Designing a minibinder against an Acinetobacter 4,5-dioxygenase

The target is a 4,5-dioxygenase from Acinetobacter, possibly just one domain of it. The binder is an 87-residue helical minibinder.

Target sequence: MKYHAHVFFELDQTAQVQELHLRLQEVLSGSVTVSRLLYKAVGPLPKPMFQMEFSQDEFAQVKYVLTQIFHGFSILIHPLLENEYLAHTQYATWIGTPLNLNLECL
Starting binder sequence: QRRREEKEEAVREFRRDVQAAGGFEDPEAVKAFLAEFAKEVLKDFSITDVVFKVLALLKRLSGKDRKALFPYLKKFLNALRAIDEQQ

Folding the sequences together gives this model.
């Protein structure tokens, strides 16, 4: 089972997120990938964010690490399922304040 | 000062937990990890810096041993955050 995490941020937090994002890439194992930063809404994702992809074996560690490093940020973790709507709703995990996703794209 | 002593106790508890768990694939790597862990986490760093340093040290361990240590690391980091949030 594969998962995506999306760490959402505001544009005025860009410098902070860029620093944490760089440091995160330096310490993660090769089984966890980290995307570049996206500075605008994309698909169901309503705000700037970056994405991580990881397996179920890494879920507890990634969730905990993101909770500590990105304290106060909204973070969506969801499984990669054929039914993307359920993945982003019923099976989603939120850290911090949940956001209203653009579910029409799903 | 008092926070320093509380952090030192949290480190000792972590070390005791790991030693009691045993059964690691590479016990020498775990022993080296514990020595470096104690040095790094007692410096005057933010919680964020401690998390990054711990993650860097964990890369030196096998995936199995990293997974085995994670519950104890979570307990330690929660304790460290609680110490920093006192007063």

The site on the target is mostly helical. One part runs from Leu20 to Val27, with Leu28 and Ser29 in the loop after it. Another spans Asp57 to Ile69, with His71 in a loop beyond. It mixes greasy residues (Leu20, Leu24, Val27, Val65, Ile69) with polar or charged ones (Arg23, Asp57, Gln61, Gln68) and an exposed aromatic, Tyr64. The starting binder met it with helices 3 and 4. Everything below, structures and outcomes alike, was computed by a prediction model rather than measured, and real binding may differ.

Each mutant was built on the working design, meaning the best version so far.

Mutant 1. The changes were Phe52Leu and Leu77Asp. Phe52, on the binder's helix 3, nestled among the target's Leu20, Arg23, Leu24, Val27 and Ile69, while Leu77, on helix 4, lay against Tyr64. Engineered into the working design, the pair was predicted to loosen binding to the target by a wide margin. The model gave no trustworthy placement, so the new contacts can't be read. One likely factor is that both changes removed greasy surface, with Asp adding a charge as well.

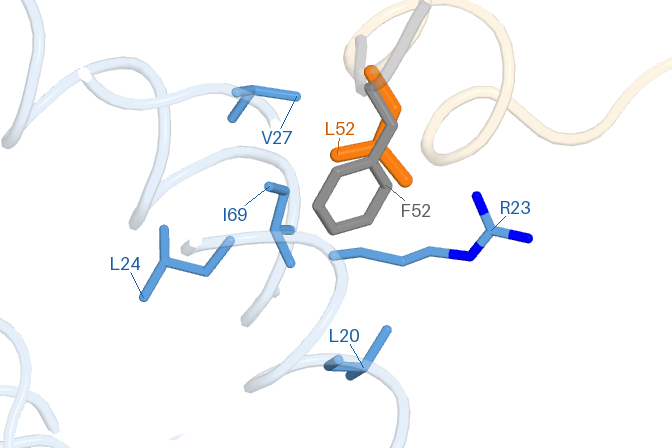
Close-up of Phe52Leu, with the old side chain in gray, the new one in orange and the target's Leu20, Arg23, Leu24, Val27 and Ile69 in blue. Dashes in these pictures mark polar contacts in a single prediction; the text goes by what most predictions agree on, which may be fewer bonds.

Mutant 2. Three changes came together: Glu5Arg, Ala56Arg and Asn78Asp. Glu5, on helix 1, had no lasting contact with the target, and Ala56, on helix 3, only grazed Val27. Asn78, on helix 4, lay against Tyr64 and hydrogen-bonded to it. The predicted consequence of the three changes was stronger binding. Asp78 kept both contacts and added a hydrogen bond from its own backbone to Tyr64, which may have helped, though the trio can't be separated. Arg5, Arg56 and Asp78 were carried forward into the working design.

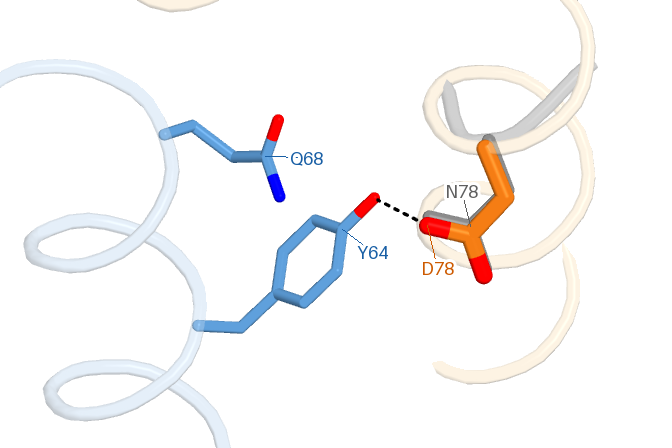
Close-up of Asn78Asp, with the target's Tyr64 and Gln68.

Mutant 3. Ile47Val and Phe52Leu both fell on helix 3. Ile47 made slight contact with the target's Gln68, and Phe52 filled its greasy spot between Leu20 and Ile69. In this mutant, the binder's hold on the target was predicted to be far weaker. Val47 still brushed Gln68, but Leu52 kept only Arg23 and Ile69, losing Leu20, Leu24 and Val27. The smaller side chain probably covered too little of the greasy surface. The working design stayed as it was.

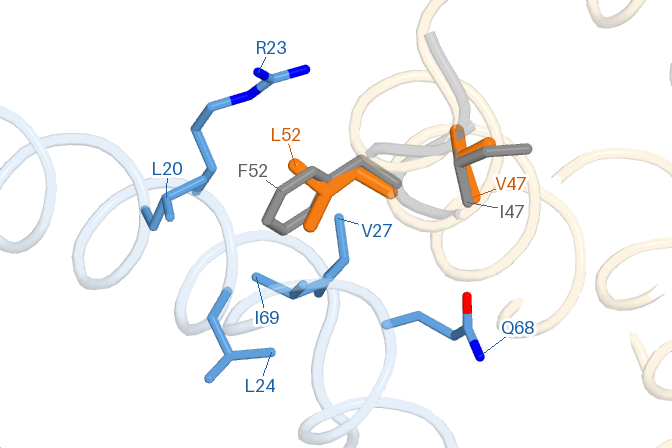
Close-up of Phe52Leu and Ile47Val, with the target's Leu20, Arg23, Leu24, Val27, Gln68 and Ile69.

Mutant 4. The changes were Arg56Trp on helix 3 and Phe70Leu on helix 4. Arg56 had only a light touch on Val27, while Phe70 sat against Ala60, Gln61 and Tyr64. Engineered into the working design, the two changes were predicted to loosen binding greatly. Trp56 grazed Glu26 and Val27. Leu70 held Ala60 and Gln61 but lost Tyr64, and the neighboring Asp78 lost its backbone hydrogen bond to that same tyrosine. Leu's lack of an aromatic ring to set against Tyr64 is a plausible cause. Neither change was kept.

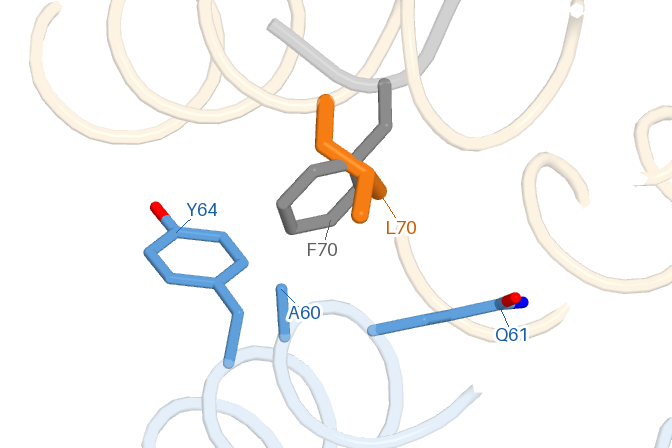
Close-up of Phe70Leu, with the target's Ala60, Gln61 and Tyr64.

Mutant 5. Leu58Gln and Leu77Phe were introduced together. Leu58, on helix 3, had no lasting contact with the target, and Leu77, on helix 4, rested on Tyr64. The predicted consequence was weaker binding. Gln58 gained a hydrogen bond to Gln61 and Phe77 stayed on Tyr64, but Asp78 no longer lay snugly against that tyrosine. The larger Phe may have crowded its neighbor. The working design was unchanged.

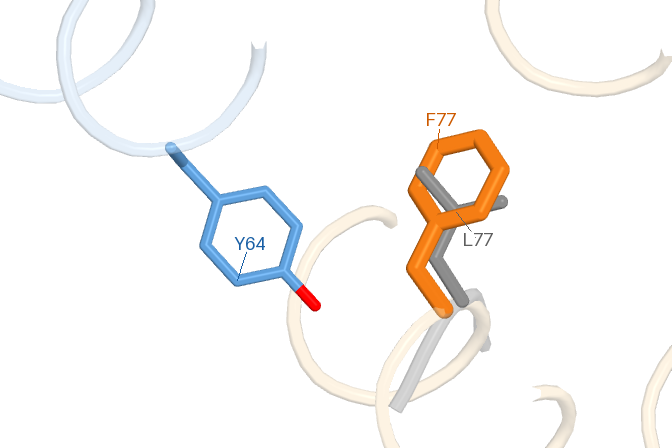
Close-up of Leu77Phe, with the target's Tyr64.

Mutant 6. Arg66Leu and Lys67Arg sat side by side on helix 4. In the working design, Arg66 skimmed Ser29, and Lys67 came lightly near Asp57 and Gln61. In this mutant, the binder's hold on the target was modelled as much weaker. No reliable placement came back, so the contacts don't explain the loss, which is notable because Lys67Arg preserved the positive charge. Both changes were dropped.

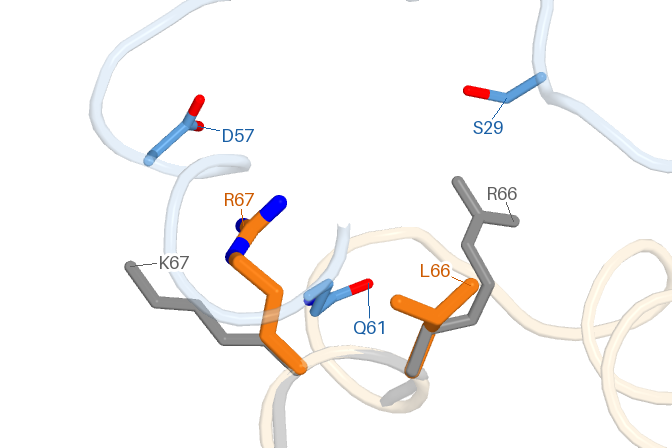
Close-up of Lys67Arg and Arg66Leu, with the mutant laid onto the earlier design's pose and the target's Ser29, Asp57 and Gln61.

Mutant 7. Thr48Ala, Phe52Leu and Leu58Gln all lay on helix 3. Thr48 lightly touched Leu20, Arg23, Gln68 and Ile69, Phe52 covered the greasy patch, and Leu58 had no lasting contact. Engineered into the working design, the trio was predicted to loosen binding. Ala48 reached only Leu20 and Ile69, Leu52 again held just Arg23 and Ile69, and Gln58 brushed Gln61. Arg81 newly lay against His71, but that did not make up the difference. Lost side chain bulk is the likely theme. The working design stood.

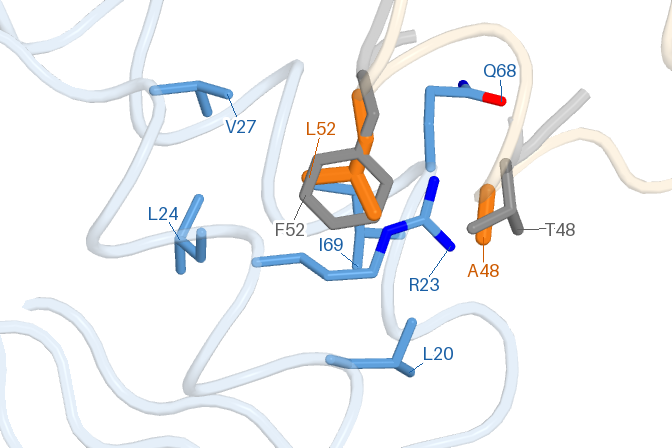
Close-up of Phe52Leu and Thr48Ala, with the target's Leu20, Arg23, Leu24, Val27, Gln68 and Ile69.

Mutant 8. The changes were Asp49Glu on helix 3, with Lys74Gln and Arg81Ile on helix 4. Asp49 formed a salt bridge with Arg23. Lys74 lay on Tyr64 and hydrogen-bonded to it through its backbone, and Arg81 lightly touched Gln68 and His71. The predicted consequence was far weaker binding. Glu49 kept the salt bridge, but Gln74 lost the backbone hydrogen bond, Phe70 lost Ala60, and Ile81 only grazed Tyr64 and Gln68. Putting a greasy side chain beside polar Gln68 may have contributed. None of the three was kept.

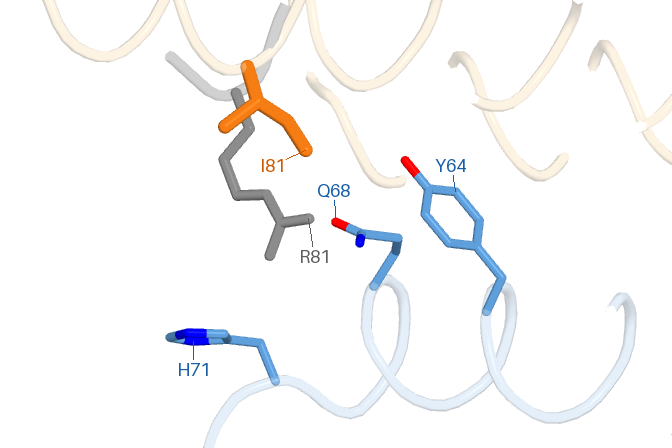
Close-up of Arg81Ile, with the target's Tyr64, Gln68 and His71.

Mutant 9. Phe52Met, Leu77Val and Arg81Tyr were combined. They replaced the Phe in the greasy patch, the Leu against Tyr64, and the Arg near Gln68 and His71. In this mutant, the binder's hold on the target was predicted to be far weaker. The model settled on no dependable arrangement, so the blame can't be divided. Met is greasy but not aromatic, and Val is smaller than Leu, so poorer filling is a reasonable guess. The working design carried on unchanged.

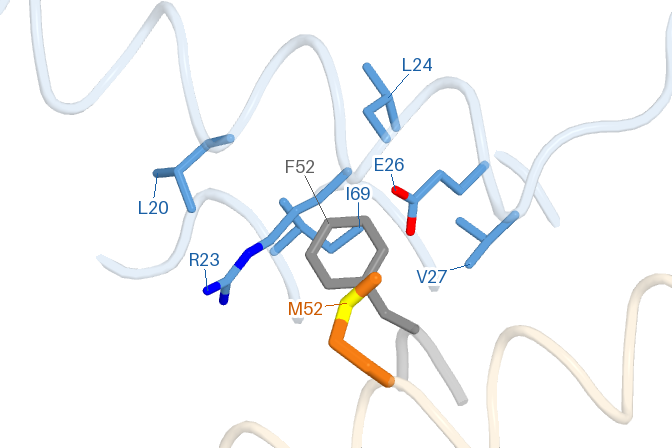
Close-up of Phe52Met, with the target's Leu20, Arg23, Leu24, Glu26, Val27 and Ile69.

Mutant 10. Phe52Tyr added a hydroxyl group in the greasy patch, and Asp78Asn restored the starting residue at a position that both hydrogen-bonded to Tyr64 and lay against it. Engineered into the working design, the pair was predicted to loosen binding severely. The new contacts could not be trusted. Tyr52 kept the ring, so its added polarity among greasy residues is one suspect, but losing Asp78 is another. Phe52 and Asp78 both stayed.

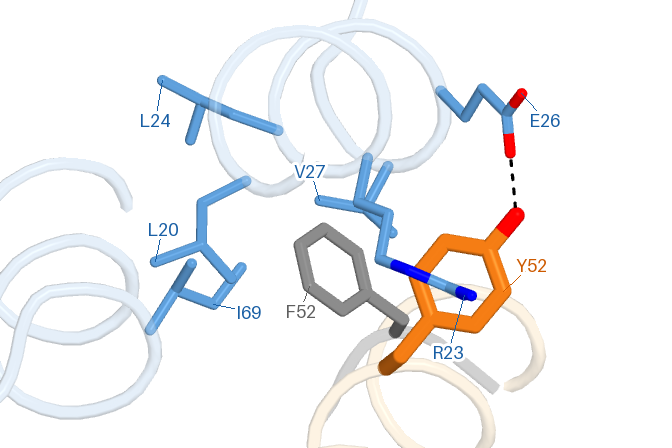
Close-up of Phe52Tyr, with the target's Leu20, Arg23, Leu24, Glu26, Val27 and Ile69.

Mutant 11. Asp49Glu lengthened the acid that paired with Arg23, and Phe52Ile put a branched, non-aromatic side chain in the greasy patch. The predicted consequence was much weaker binding. With no believable pose, the two effects could not be told apart, though Ile's smaller size suggests a less complete fill. Neither change was carried forward.

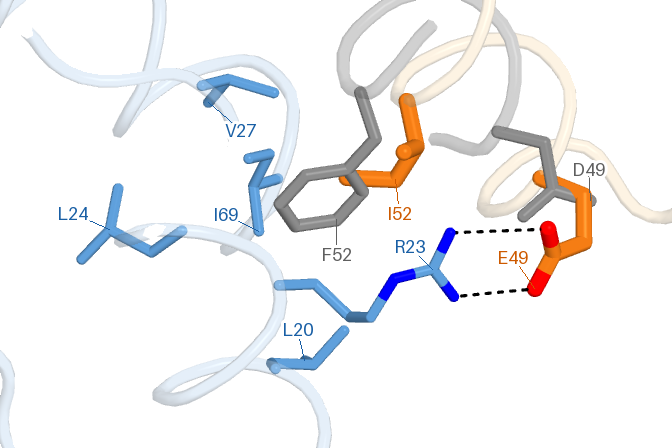
Close-up of Phe52Ile and Asp49Glu, with the target's Leu20, Arg23, Leu24, Val27 and Ile69.

Mutant 12. Ile47Lys, Phe52Leu and Arg56Met changed three helix 3 positions. Ile47 and Arg56 made only slight contact, with Gln68 and Val27 respectively, while Phe52 covered the greasy patch. In this mutant, the binder's hold on the target was modelled as far weaker. Its placement was too uncertain to interpret. The smaller residue at 52 is a likely contributor, but the other two changes can't be cleared. The working design remained.

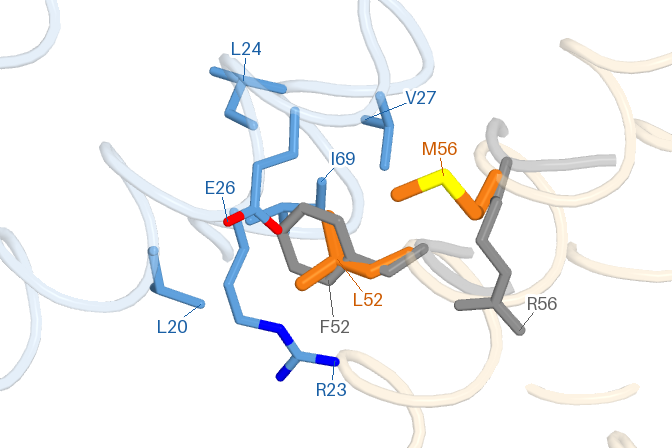
Close-up of Phe52Leu and Arg56Met, with the target's Leu20, Arg23, Leu24, Glu26, Val27 and Ile69.

Mutant 13. The changes were Lys59Arg on helix 3, and Phe70Tyr and Lys74Arg on helix 4. Lys59's side chain hydrogen-bonded to the backbone of Glu26 and lay on Val27. Phe70 covered Ala60, Gln61 and Tyr64, and Lys74 held Tyr64 partly through its backbone. Engineered into the working design, the trio was predicted to loosen binding. Arg59 lost the hydrogen bond, Tyr70 lost Ala60, and Arg74 touched Tyr64, Thr67 and Gln68 only lightly. Leu55 gained Tyr64 and Ile69, but Leu77 came off Tyr64, and Arg56 now sat near the target's Arg23, where like charges would repel. All three changes were dropped.

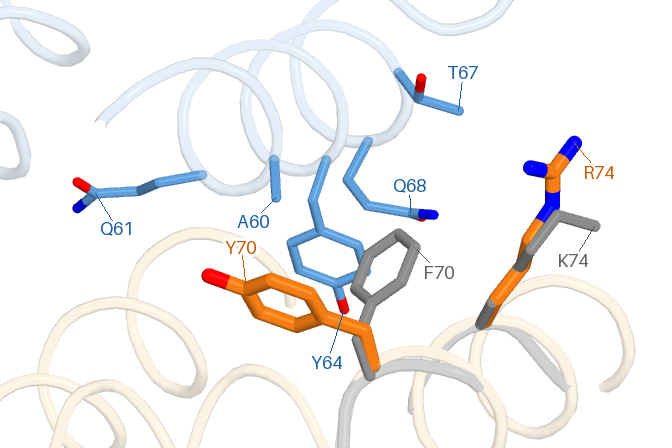
Close-up of Phe70Tyr and Lys74Arg, with the old binder laid onto the new pose and the target's Ala60, Gln61, Tyr64, Thr67 and Gln68.

Mutant 14. Arg5Glu restored the starting residue on helix 1, away from the target, and Leu77Phe again enlarged the side chain against Tyr64. The predicted consequence was weaker binding. Phe77 lay on Gln68 instead of Tyr64. Leu55 and Lys67 picked up contacts, but Val51 lost Ile69, Phe52 lost Leu24, and Lys74 lost its backbone hydrogen bond. Phe's extra bulk may have shifted the fit. The working design kept Arg5 and Leu77.

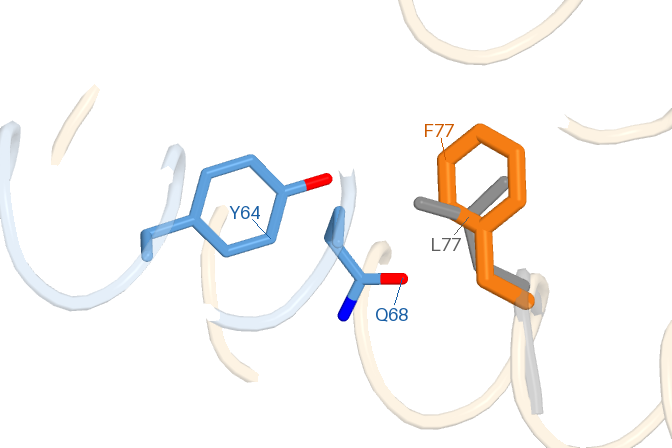
Close-up of Leu77Phe, with the old binder laid onto the new pose and the target's Tyr64 and Gln68.

Mutant 15. Asp49Glu, Arg66Trp and Arg81His were tried together. Asp49 paired with Arg23, Arg66 brushed Ser29, and Arg81 made light contact with Gln68 and His71. In this mutant, the binder's hold on the target was predicted to be much weaker. Yet Glu49 kept the salt bridge, Trp66 gained Gln61 and Tyr64, and His81 lay against His71. Phe52 did lose Leu24, but the contacts alone don't account for so large a drop. None of the changes was kept.

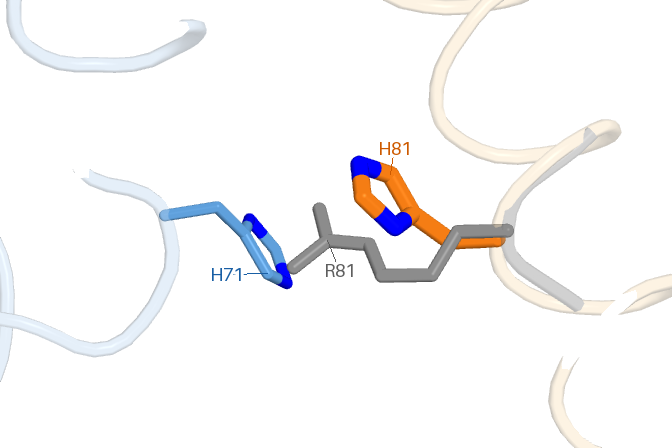
Close-up of Arg81His, with the old binder laid onto the new pose and the target's His71.

Mutant 16. Lys74Glu and Leu77Lys altered two helix 4 residues that both lay on Tyr64, Lys74 also hydrogen-bonding to it through its backbone. Engineered into the working design, the pair was predicted to loosen binding by a wide margin. No firm pose emerged. Trading greasy Leu77 for a charged residue is a likely problem, though the charge reversal at 74 may share the blame. The working design was retained.

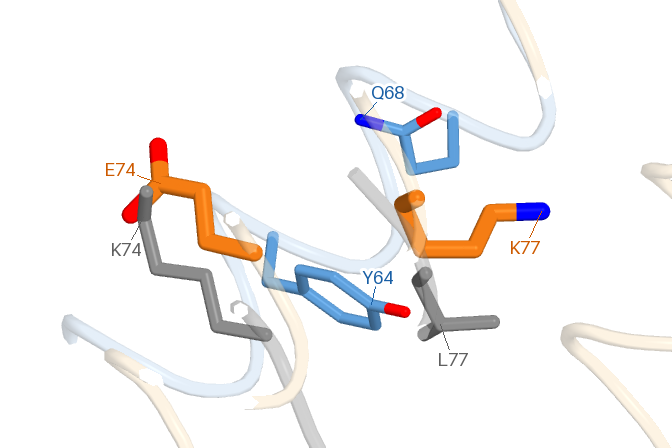
Close-up of Leu77Lys and Lys74Glu, with the target's Tyr64 and Gln68.

Mutant 17. Leu34Ala on helix 2 and Glu85Asp near the end of helix 4 both changed residues without lasting contact with the target. The predicted consequence was stronger binding. Ala34 and Asp85 made no lasting contact either, so the interface doesn't explain the gain, and the two can't be separated. Both joined the working design.

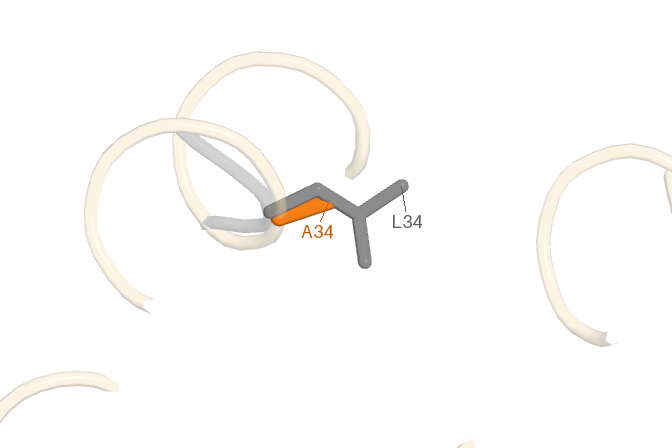
Close-up of Leu34Ala, where no target residue is close enough to be drawn.

That last mutant was the best overall, predicted to bind far more strongly than the start. It carried Glu5Arg, Leu34Ala, Ala56Arg, Asn78Asp and Glu85Asp.

Final binder sequence: QRRRREKEEAVREFRRDVQAAGGFEDPEAVKAFAAEFAKEVLKDFSITDVVFKVLRLLKRLSGKDRKALFPYLKKFLDALRAIDDQQ

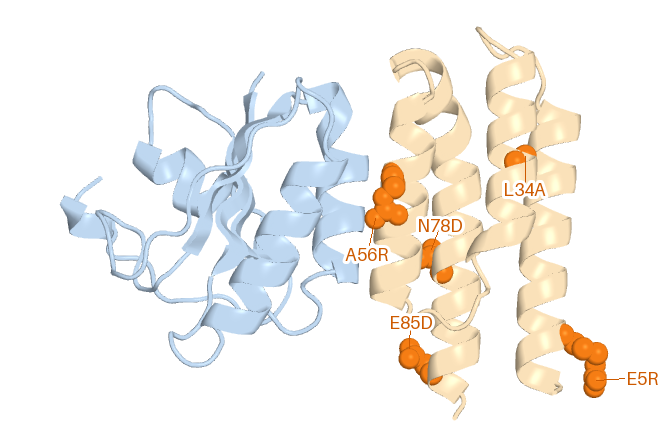
The whole final complex, with the target in pale blue, the binder in pale orange and the side chains that differ from the start as orange spheres.

What this target wants from a binder, as far as the predictions go, is a greasy center with well-placed polar partners around it. Position 52 favors Phe, set among Leu20, Arg23, Leu24, Val27 and Ile69. Leu, Met, Ile and Tyr there all came with losses, though never as lone changes. Around Tyr64, the predictions favor Phe at 70 and Leu at 77. Leu or Tyr at 70, and Asp, Phe, Val or Lys at 77, all appeared in weaker mutants, again with company. Asp78 adds hydrogen bonds to Tyr64 and came in with a gain.

At the edges, charge and polarity matter. Asp49 pairs with Arg23. Glu could keep that bridge, but every mutant carrying it was weaker overall. Lys59 reaches the backbone of Glu26, Lys67 pairs with Asp57, Lys74 holds Tyr64, and Arg81 hydrogen-bonds to Gln68. Replacements at these four never accompanied a gain, so keeping them is the safer choice. The predictions advise against shrinking the side chain at 52, placing charge at 77, or assuming that a new contact means a better binder. Changes away from the interface can matter too, for reasons the contacts don't reveal.